Client: My target is subunit B of bacterial tetrathionate reductase. What is the site like?

The target sequence: MDITRRRLLVLLPAAAVAWKYVLAGTPEASPNYKLTEHWWSMLIDIPKCIGCGSCVRACAEENDVPEGYFRTWIERYHVADWKIERPEVESPNGGKQGFPPNENAGGKNFFVPKLCNHCADSPCTQVCPVGATFVTPDGVVLVDKTYCLGCRYCVQACPYGCRFINPKTNTAEKCSLCYHRITKGLTTACCEVCPTGARQLADLKNPNDPIHEFLRTHSVQILKPHMATGAKVFYNGMDGSVR

My starting minibinder, 77 residues long: MREDELVEAILVAENEEEKREVMRELREEGLEVKEVGRNLEGQIALLVRGPLRDAKKVAKRNGMKKIFANNRVIPAE

The predicted pose of the binder on its target:
């Protein structure tokens, strides 16, 4: 008497079946989580970042990131005499232990947290030969490690340098926007521990999300806009020195 | 998280004067403290090591509402 169940599965539209696979692969998701109600993004307010490394440490613990590799990292920029063409940029150990006080006086010093931009038109998805890298209906770029070949095409295709090959699994790894957390109503580990609110998870489809007021009152930028990736990490206070 | 648990925590000072006062108070309580960052808005990150109870005591005394310890956010109260 299970023939009806088999026929129902055959009759389901391909898009509906694909969406079921996303949540079936995310057992932490709330039973009421609906993929169509969300479009995930992140806001980074550069002037508020203190370079403390809390986001890097929390991400590594939450996501079991291998030592020496980073899903998110912080870069310190030093721009002498407003010479935007030649910034000095450093990221010792991804900024995990913070940054020592800058001994060089003068110019401008600031921090740029970076992570996967979860691009709507992502180059990494386009080059994956087996579809192991994909974009969810709610706007998150994920890697299915069971299908990943370890070929490195996505590492080369990403203009942001946000992917690596995990040396233990030989599969591509990157920020997952803590999909296991956000699908049950939590923020990302990196945003949760940010002491100044410089990093904020945002849901562009949630009309009550604070991002909407922020975007009305601030002019935000994305990294490398000429690459036309549809980046969804928005930066406030980014000057022309940021790469 | 237990109050006597040893933590690695971030406290945020709003300016140089608060930094000096908070660092003095933390050291008086026997905690290790060092500056690990600053932002363009003038806030200063202090990395603190020691018992959670003592870090919370100093944070509360200085009007800090949250403490960021062992990769978690905790009310200072």

Consultant: The site centres on two target loops, one carrying Ile50 and Cys52, the other Pro195, with charged helical residues such as Lys48, Arg57 and Glu61 around them. The binder meets it with several strands and their connecting loops. All the structures and binding effects we discuss are computed by a model rather than measured. Each design is compared with the incumbent, the best one so far.

Client: What do Val12→Phe and Leu40→Gly together do to the strength of the complex?

Consultant: They are predicted to weaken it greatly. In the starting design, binder Val12 rests on target Pro195, while Leu40 makes a backbone hydrogen bond with target Pro47 and lies against Pro47, Lys108 and Phe110. The variant has no reliable placement. Crowding at 12 or lost packing at 40 could be responsible.

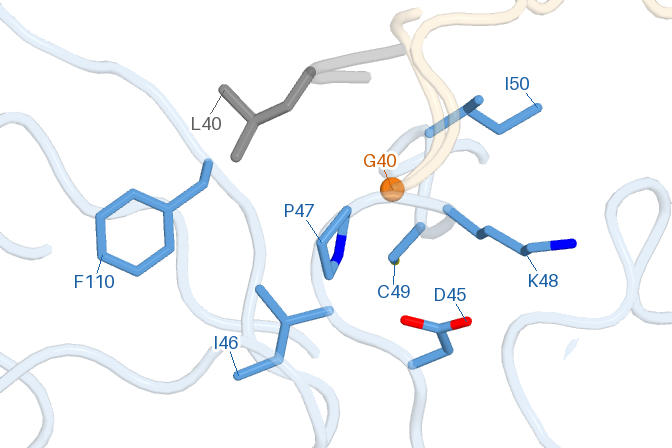
Leu40→Gly overlaid on the earlier pose near target Pro47 and Phe110, with the old side chain gray, the new residue orange and target residues blue. The close-ups each come from a single predicted structure, whose polar contacts are dashed; the discussion ignores those that don't recur across predictions.

Client: How does Phe68→Trp compare with the incumbent in affinity?

Consultant: It matches it closely in the prediction, so the starting design stays. Either ring covers target Val193 and Pro195, suggesting that this patch accepts a larger aromatic without rewarding it.

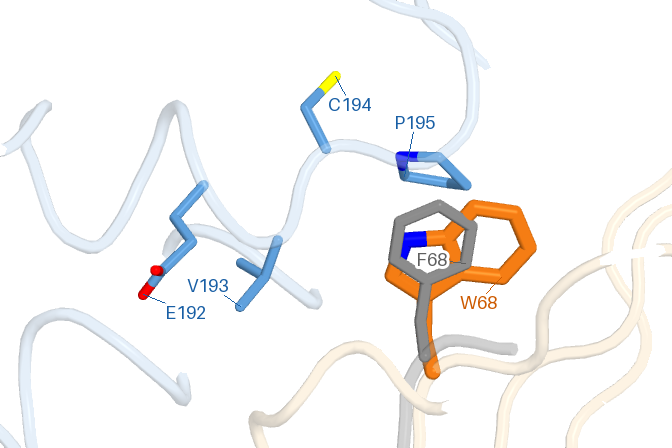
Phe68→Trp beside target Val193 and Pro195.

Client: Consider Phe68→Tyr with Val73→Pro. Do they raise, lower or preserve binding?

Consultant: They raise predicted binding, and this design becomes the incumbent. Binder Tyr68 still covers target Val193 and Pro195, and Pro73 meets target Glu192 as valine does. Binder Asn71 gains a hydrogen bond to target Arg57. Tyrosine adds a polar edge and proline may stiffen the backbone, but this comparison cannot separate their effects.

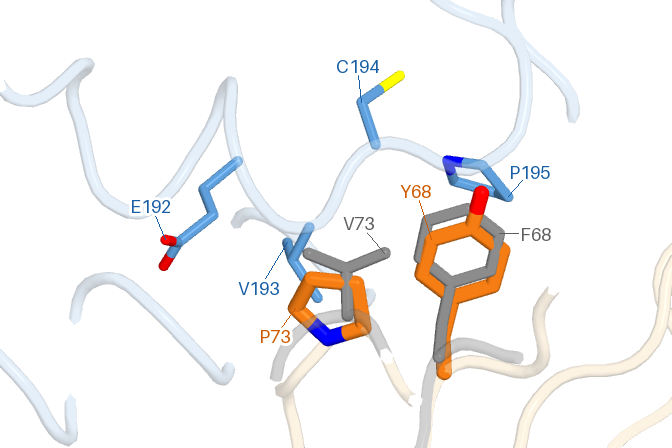
Phe68→Tyr and Val73→Pro beside target Glu192, Val193 and Pro195.

Client: Does Glu35→Asp give the target a stronger partner than the incumbent?

Consultant: No, a much weaker one is predicted. Binder Glu35 leans on target Pro101, whereas aspartate finds no lasting contact. The charge is unchanged, so the shorter reach probably matters.

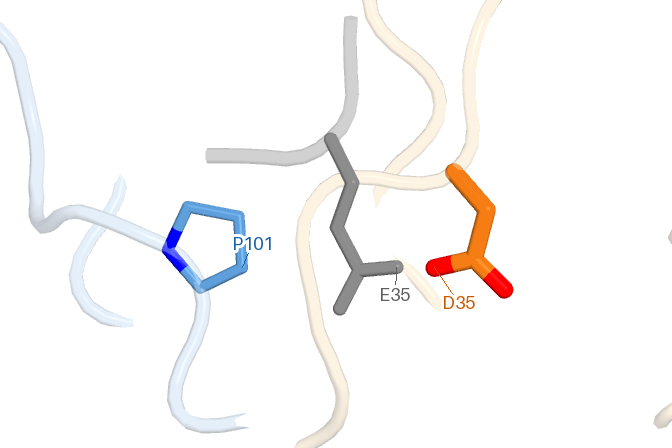
Glu35→Asp beside target Pro101.

Client: Could Ala45→Met with Asn70→His give the binder a tighter hold?

Consultant: No, the expected hold is far looser. In the incumbent, Ala45 sits against target Ile50, and Asn70 only grazes target Glu61. The variant cannot be placed with confidence. Methionine may be too large for alanine's space, though histidine could also contribute.

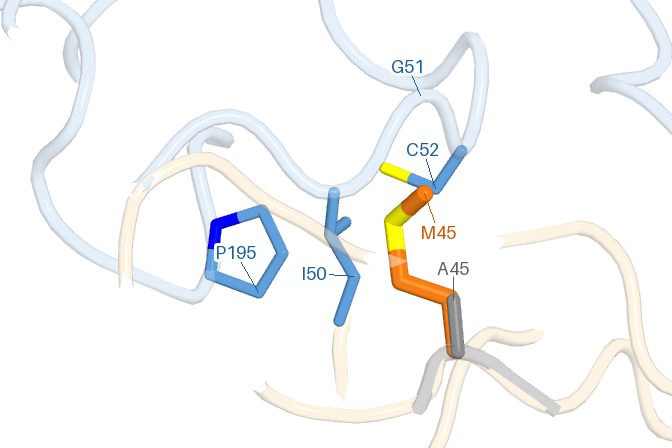
Ala45→Met overlaid on the earlier pose near target Ile50, Cys52 and Pro195.

Client: What does Asn71→Gly do to the strength of the complex?

Consultant: It weakens the modelled complex severely, leaving no trustworthy pose. Binder Asn71 hydrogen-bonds to target Arg57 and Glu61 and nestles against Arg57 and Ala58. An amide can both donate and accept hydrogen bonds, which suits these oppositely charged neighbours. Glycine removes that group and may also loosen the loop.

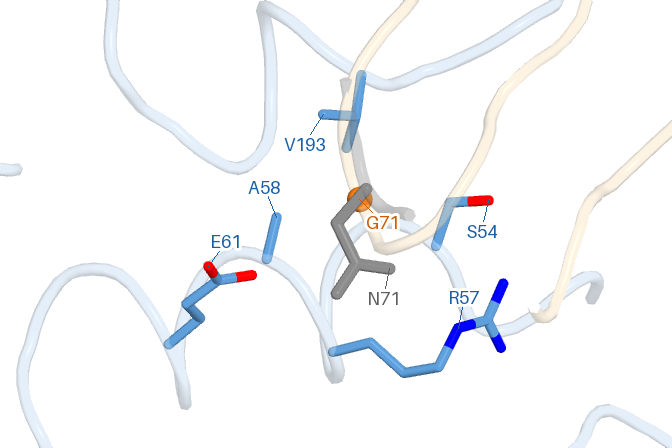
Asn71→Gly near target Arg57, Ala58 and Glu61.

Client: How does the reversal Tyr68→Phe compare with the incumbent in affinity?

Consultant: It falls short in the prediction. Since binder Pro73 stays, this isolates a benefit of tyrosine in this background. The contacts do not explain it: phenylalanine keeps target Val193 and Pro195 and even adds Cys194.

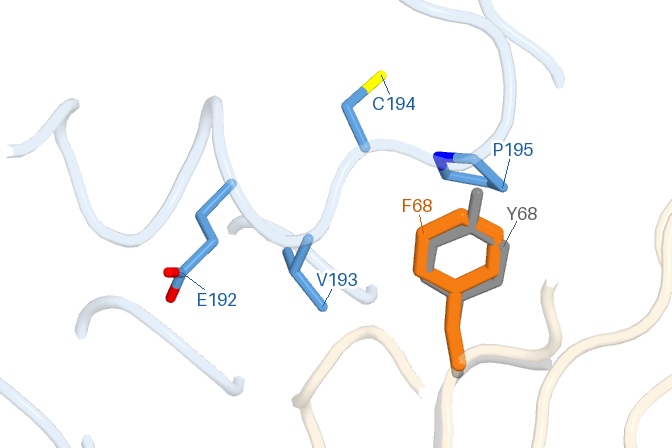
Tyr68→Phe beside target Val193, Cys194 and Pro195.

Client: Consider Ala76→Leu. Does it raise, lower or preserve binding?

Consultant: It raises computed binding, so Leu76 joins Tyr68 and Pro73 in the incumbent. Neither residue at this binder loop position touches the target consistently, and binder Asn71 loses its hydrogen bond to target Arg57. The contacts leave the gain unexplained.

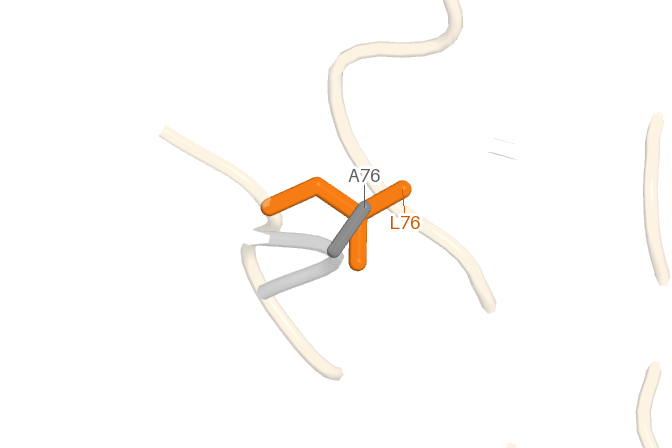
Ala76→Leu, with no target residue close enough to draw.

Client: Does Ala45→Ile give the target a stronger partner?

Consultant: No, a far weaker one is expected, with no dependable pose. The incumbent's Ala45, on the third strand, fits against target Ile50 and Cys52. Isoleucine generally suits strands and nonpolar surfaces, so lack of room is the likely problem.

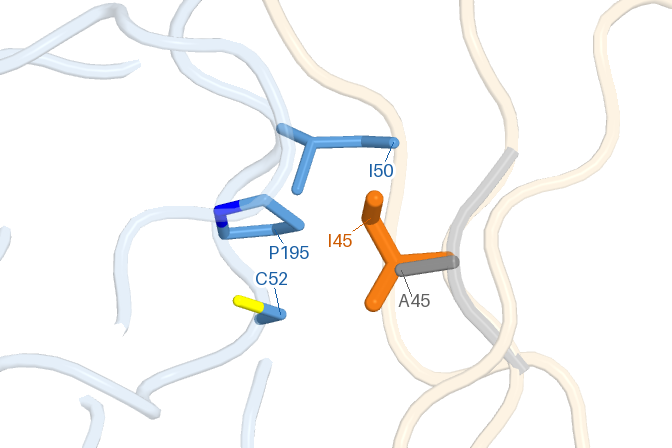
Ala45→Ile overlaid on the earlier pose near target Ile50, Cys52 and Pro195.

Client: Could Leu40→Val with Ala45→Met tighten the hold?

Consultant: No, the predicted hold is much looser, and the binder's position becomes uncertain. Valine may not reach target Lys108 and Phe110 as leucine does, and methionine may crowd target Ile50 and Cys52. Neither is isolated here, but the result agrees with the other enlargements of Ala45.

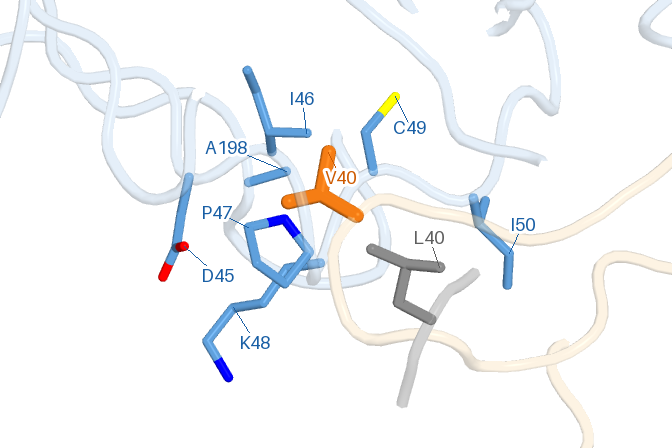
Leu40→Val overlaid on the earlier pose near target Pro47, Lys48 and Ile50.

Client: What do Asn39→Arg and Asn71→Asp do to the strength of the complex?

Consultant: They weaken it sharply in the model, which finds no convincing arrangement. Binder Asn39 hydrogen-bonds to the backbone of target Lys48 and contacts Lys48 and Ile50, while binder Asn71 bonds to target Glu61. Arginine would bring positive charge near Lys48, and aspartate negative charge near Glu61, so either might be repelled.

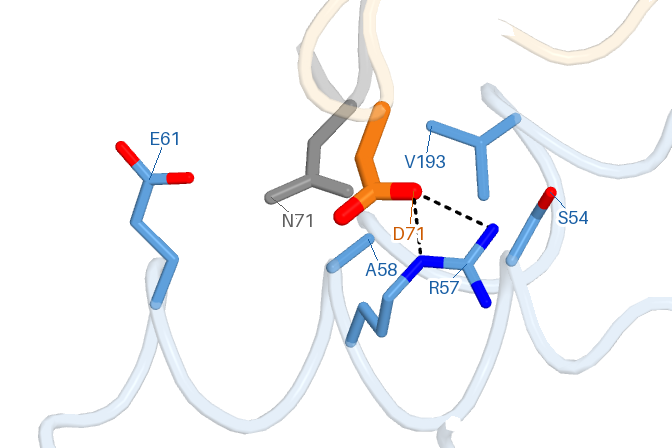
Asn71→Asp near target Arg57, Ala58 and Glu61.

Client: How does Ile44→Leu compare with the incumbent in affinity?

Consultant: Its predicted affinity falls far short. Both residues merely brush target Ile50, so the contacts offer no explanation. Isoleucine branches close to the backbone and may support the binder's third strand better.

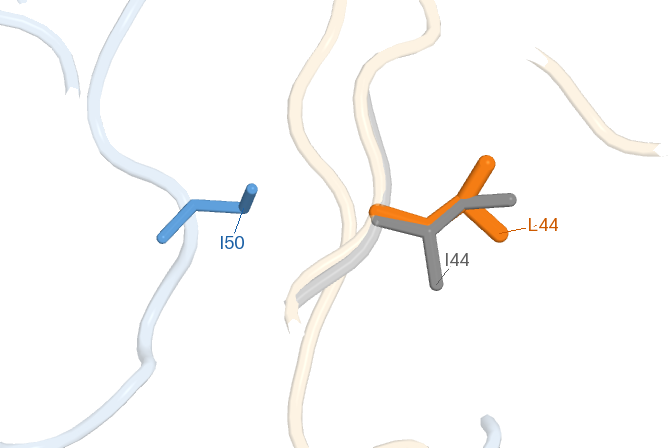
Ile44→Leu beside target Ile50.

Client: Consider Val36→Gln with Arg72→Asn. Do they raise, lower or preserve binding?

Consultant: They lower predicted binding greatly. Binder Gln36 stays against target Cys52 and bonds to its backbone, but loses valine's backbone hydrogen bond with target Phe99. Asn72 gives up arginine's salt bridge to target Glu61. Elsewhere, binder Glu35 leaves target Pro101 and binder Glu41 loses a salt bridge to target Lys48, although binder Ile10 gains target Pro195. The losses seem to outweigh the gains, and either substitution could be responsible.

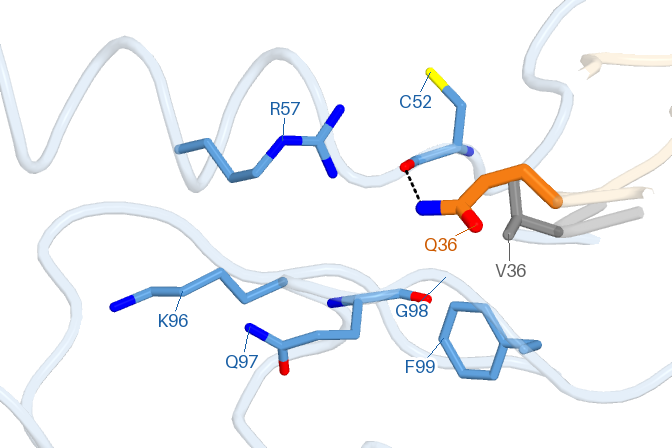
Val36→Gln near target Cys52, Gly98 and Phe99.

Client: Do Val12→Ile and Pro73→Val give the target a stronger partner?

Consultant: No, the model predicts a much weaker one. The incumbent's Val12, on the first strand, spans target Ile50 and Pro195. Isoleucine keeps only Pro195, which binder Ile10 now touches too. Position 73 meets target Glu192 either way. Losing the Ile50 contact, proline's rigidity or both may account for the drop.

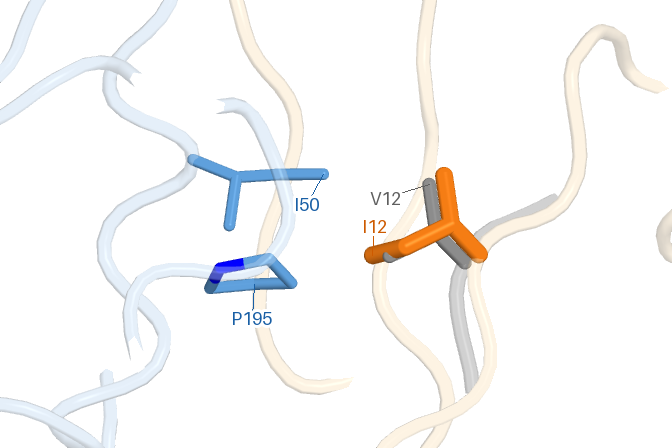
Val12→Ile beside target Ile50 and Pro195.

Client: Could Glu35→His give the binder a tighter hold?

Consultant: No, the computed hold is far looser. Histidine still reaches target Pro101, but binder Glu41 trades its salt bridge with target Lys48 for simple contact. Taken with the aspartate design, this suggests that both length and charge matter at 35.

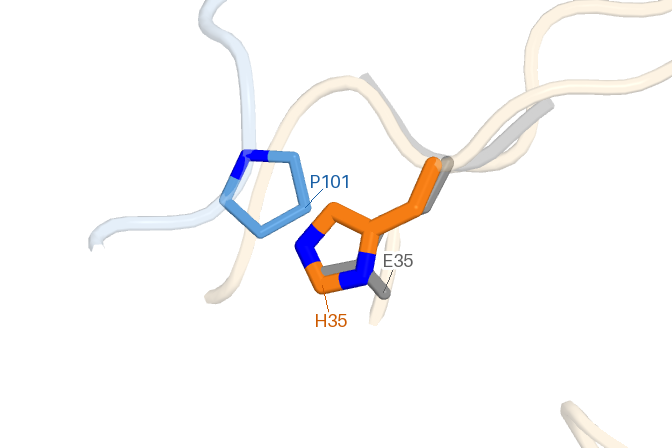
Glu35→His beside target Pro101.

Client: What do Leu40→Gln and Leu47→Met do to the strength of the complex?

Consultant: They are predicted to strengthen it, and both enter the incumbent. Binder Gln40 keeps the backbone bond to target Pro47 and the packing against Pro47 and Phe110, though not Lys108. Binder Met47 lightly touches target Cys52, Arg57 and Gln97, where leucine has no lasting contact. Binder Glu8 also gains a salt bridge to target Arg57. That bridge may help, but neither substitution can take the credit alone.

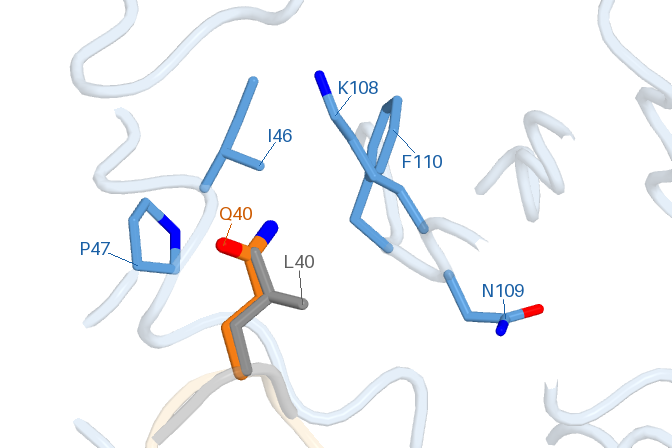
Leu40→Gln near target Pro47, Lys108 and Phe110.

Client: How does Val36→Arg with Gln43→Tyr compare with the incumbent in affinity?

Consultant: It is predicted to fall far short. Binder Arg36 keeps the backbone bond to target Phe99, and binder Gly37 adds another, but the side chain shifts from target Cys52 to Gly98. Position 43 only skims target Ile50 and Thr196 in both designs. Losing valine's compact fit on Cys52 is a plausible cause, though tyrosine may share the blame.

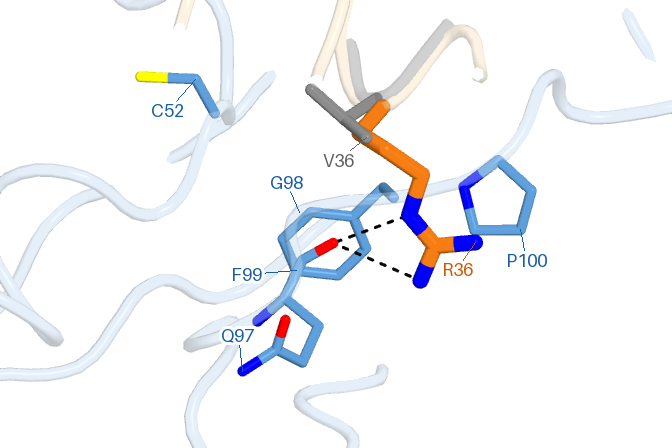
Val36→Arg near target Cys52, Gly98 and Phe99.

Client: Consider Glu41→Gln with Gln43→Glu. Do they raise, lower or preserve binding?

Consultant: They lower modelled binding greatly. Binder Glu41 lies against target Lys48, whereas glutamine only grazes target Pro47 and Lys48. Position 43 keeps its faint contact with target Ile50 and Thr196. Moving the negative charge may sacrifice attraction to the lysine, or place it somewhere less suitable.

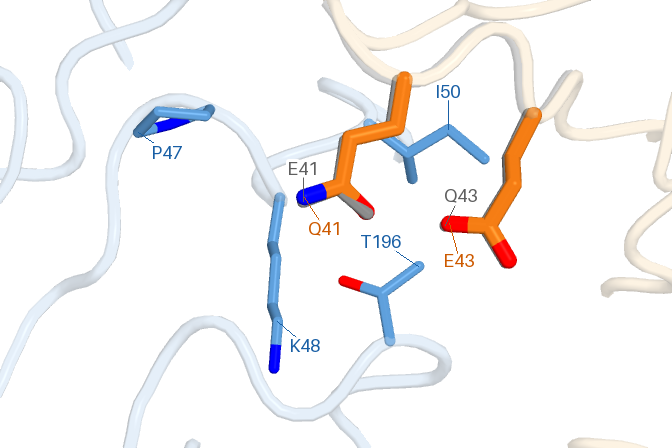
Glu41→Gln and Gln43→Glu near target Pro47, Lys48, Ile50 and Thr196.

Client: Which design is best overall?

Consultant: The one carrying Leu40→Gln, Leu47→Met, Phe68→Tyr, Val73→Pro and Ala76→Leu. Its predicted binding is far better than the starting design's, and its interface is modelled with confidence.

Its sequence: MREDELVEAILVAENEEEKREVMRELREEGLEVKEVGRNQEGQIALMVRGPLRDAKKVAKRNGMKKIYANNRPIPLE

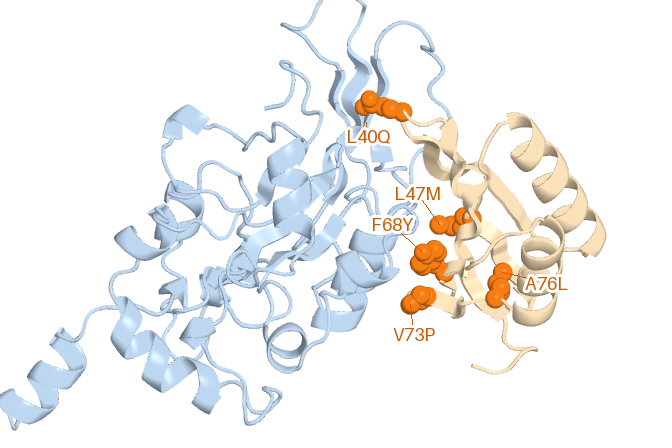
The whole final complex, with the target pale blue, the binder pale orange and side chains that differ from the start as orange spheres.

Client: So what does this target want from a binder?

Consultant: The predictions favor a binder whose second strand and following loop make backbone hydrogen bonds, from positions 36, 38 and 40 to target Phe99, Ile50 and Pro47 respectively. Compact nonpolar side chains, binder Val12, Val36 and especially Ala45, fit the patch of target Ile50, Cys52 and Pro195. An aromatic at 68, preferably tyrosine, covers target Val193 and Pro195.

Around that core, they favor matched polar groups: binder Glu8 facing target Arg57, binder Asn71 and Arg72 facing target Glu61, and binder Asn39 and Glu41 beside target Lys48. They also favor keeping binder Glu35 and Ile44, where even conservative substitutions fare badly, along with the Gln40 and Met47 pair, Pro73 and Leu76.

They argue against enlarging Ala45 or removing the side chain of Asn71. Less certainly, because these substitutions come in pairs, they discourage larger residues at 12, long polar ones at 36, short ones at 40 and moving the charge from 41 to 43.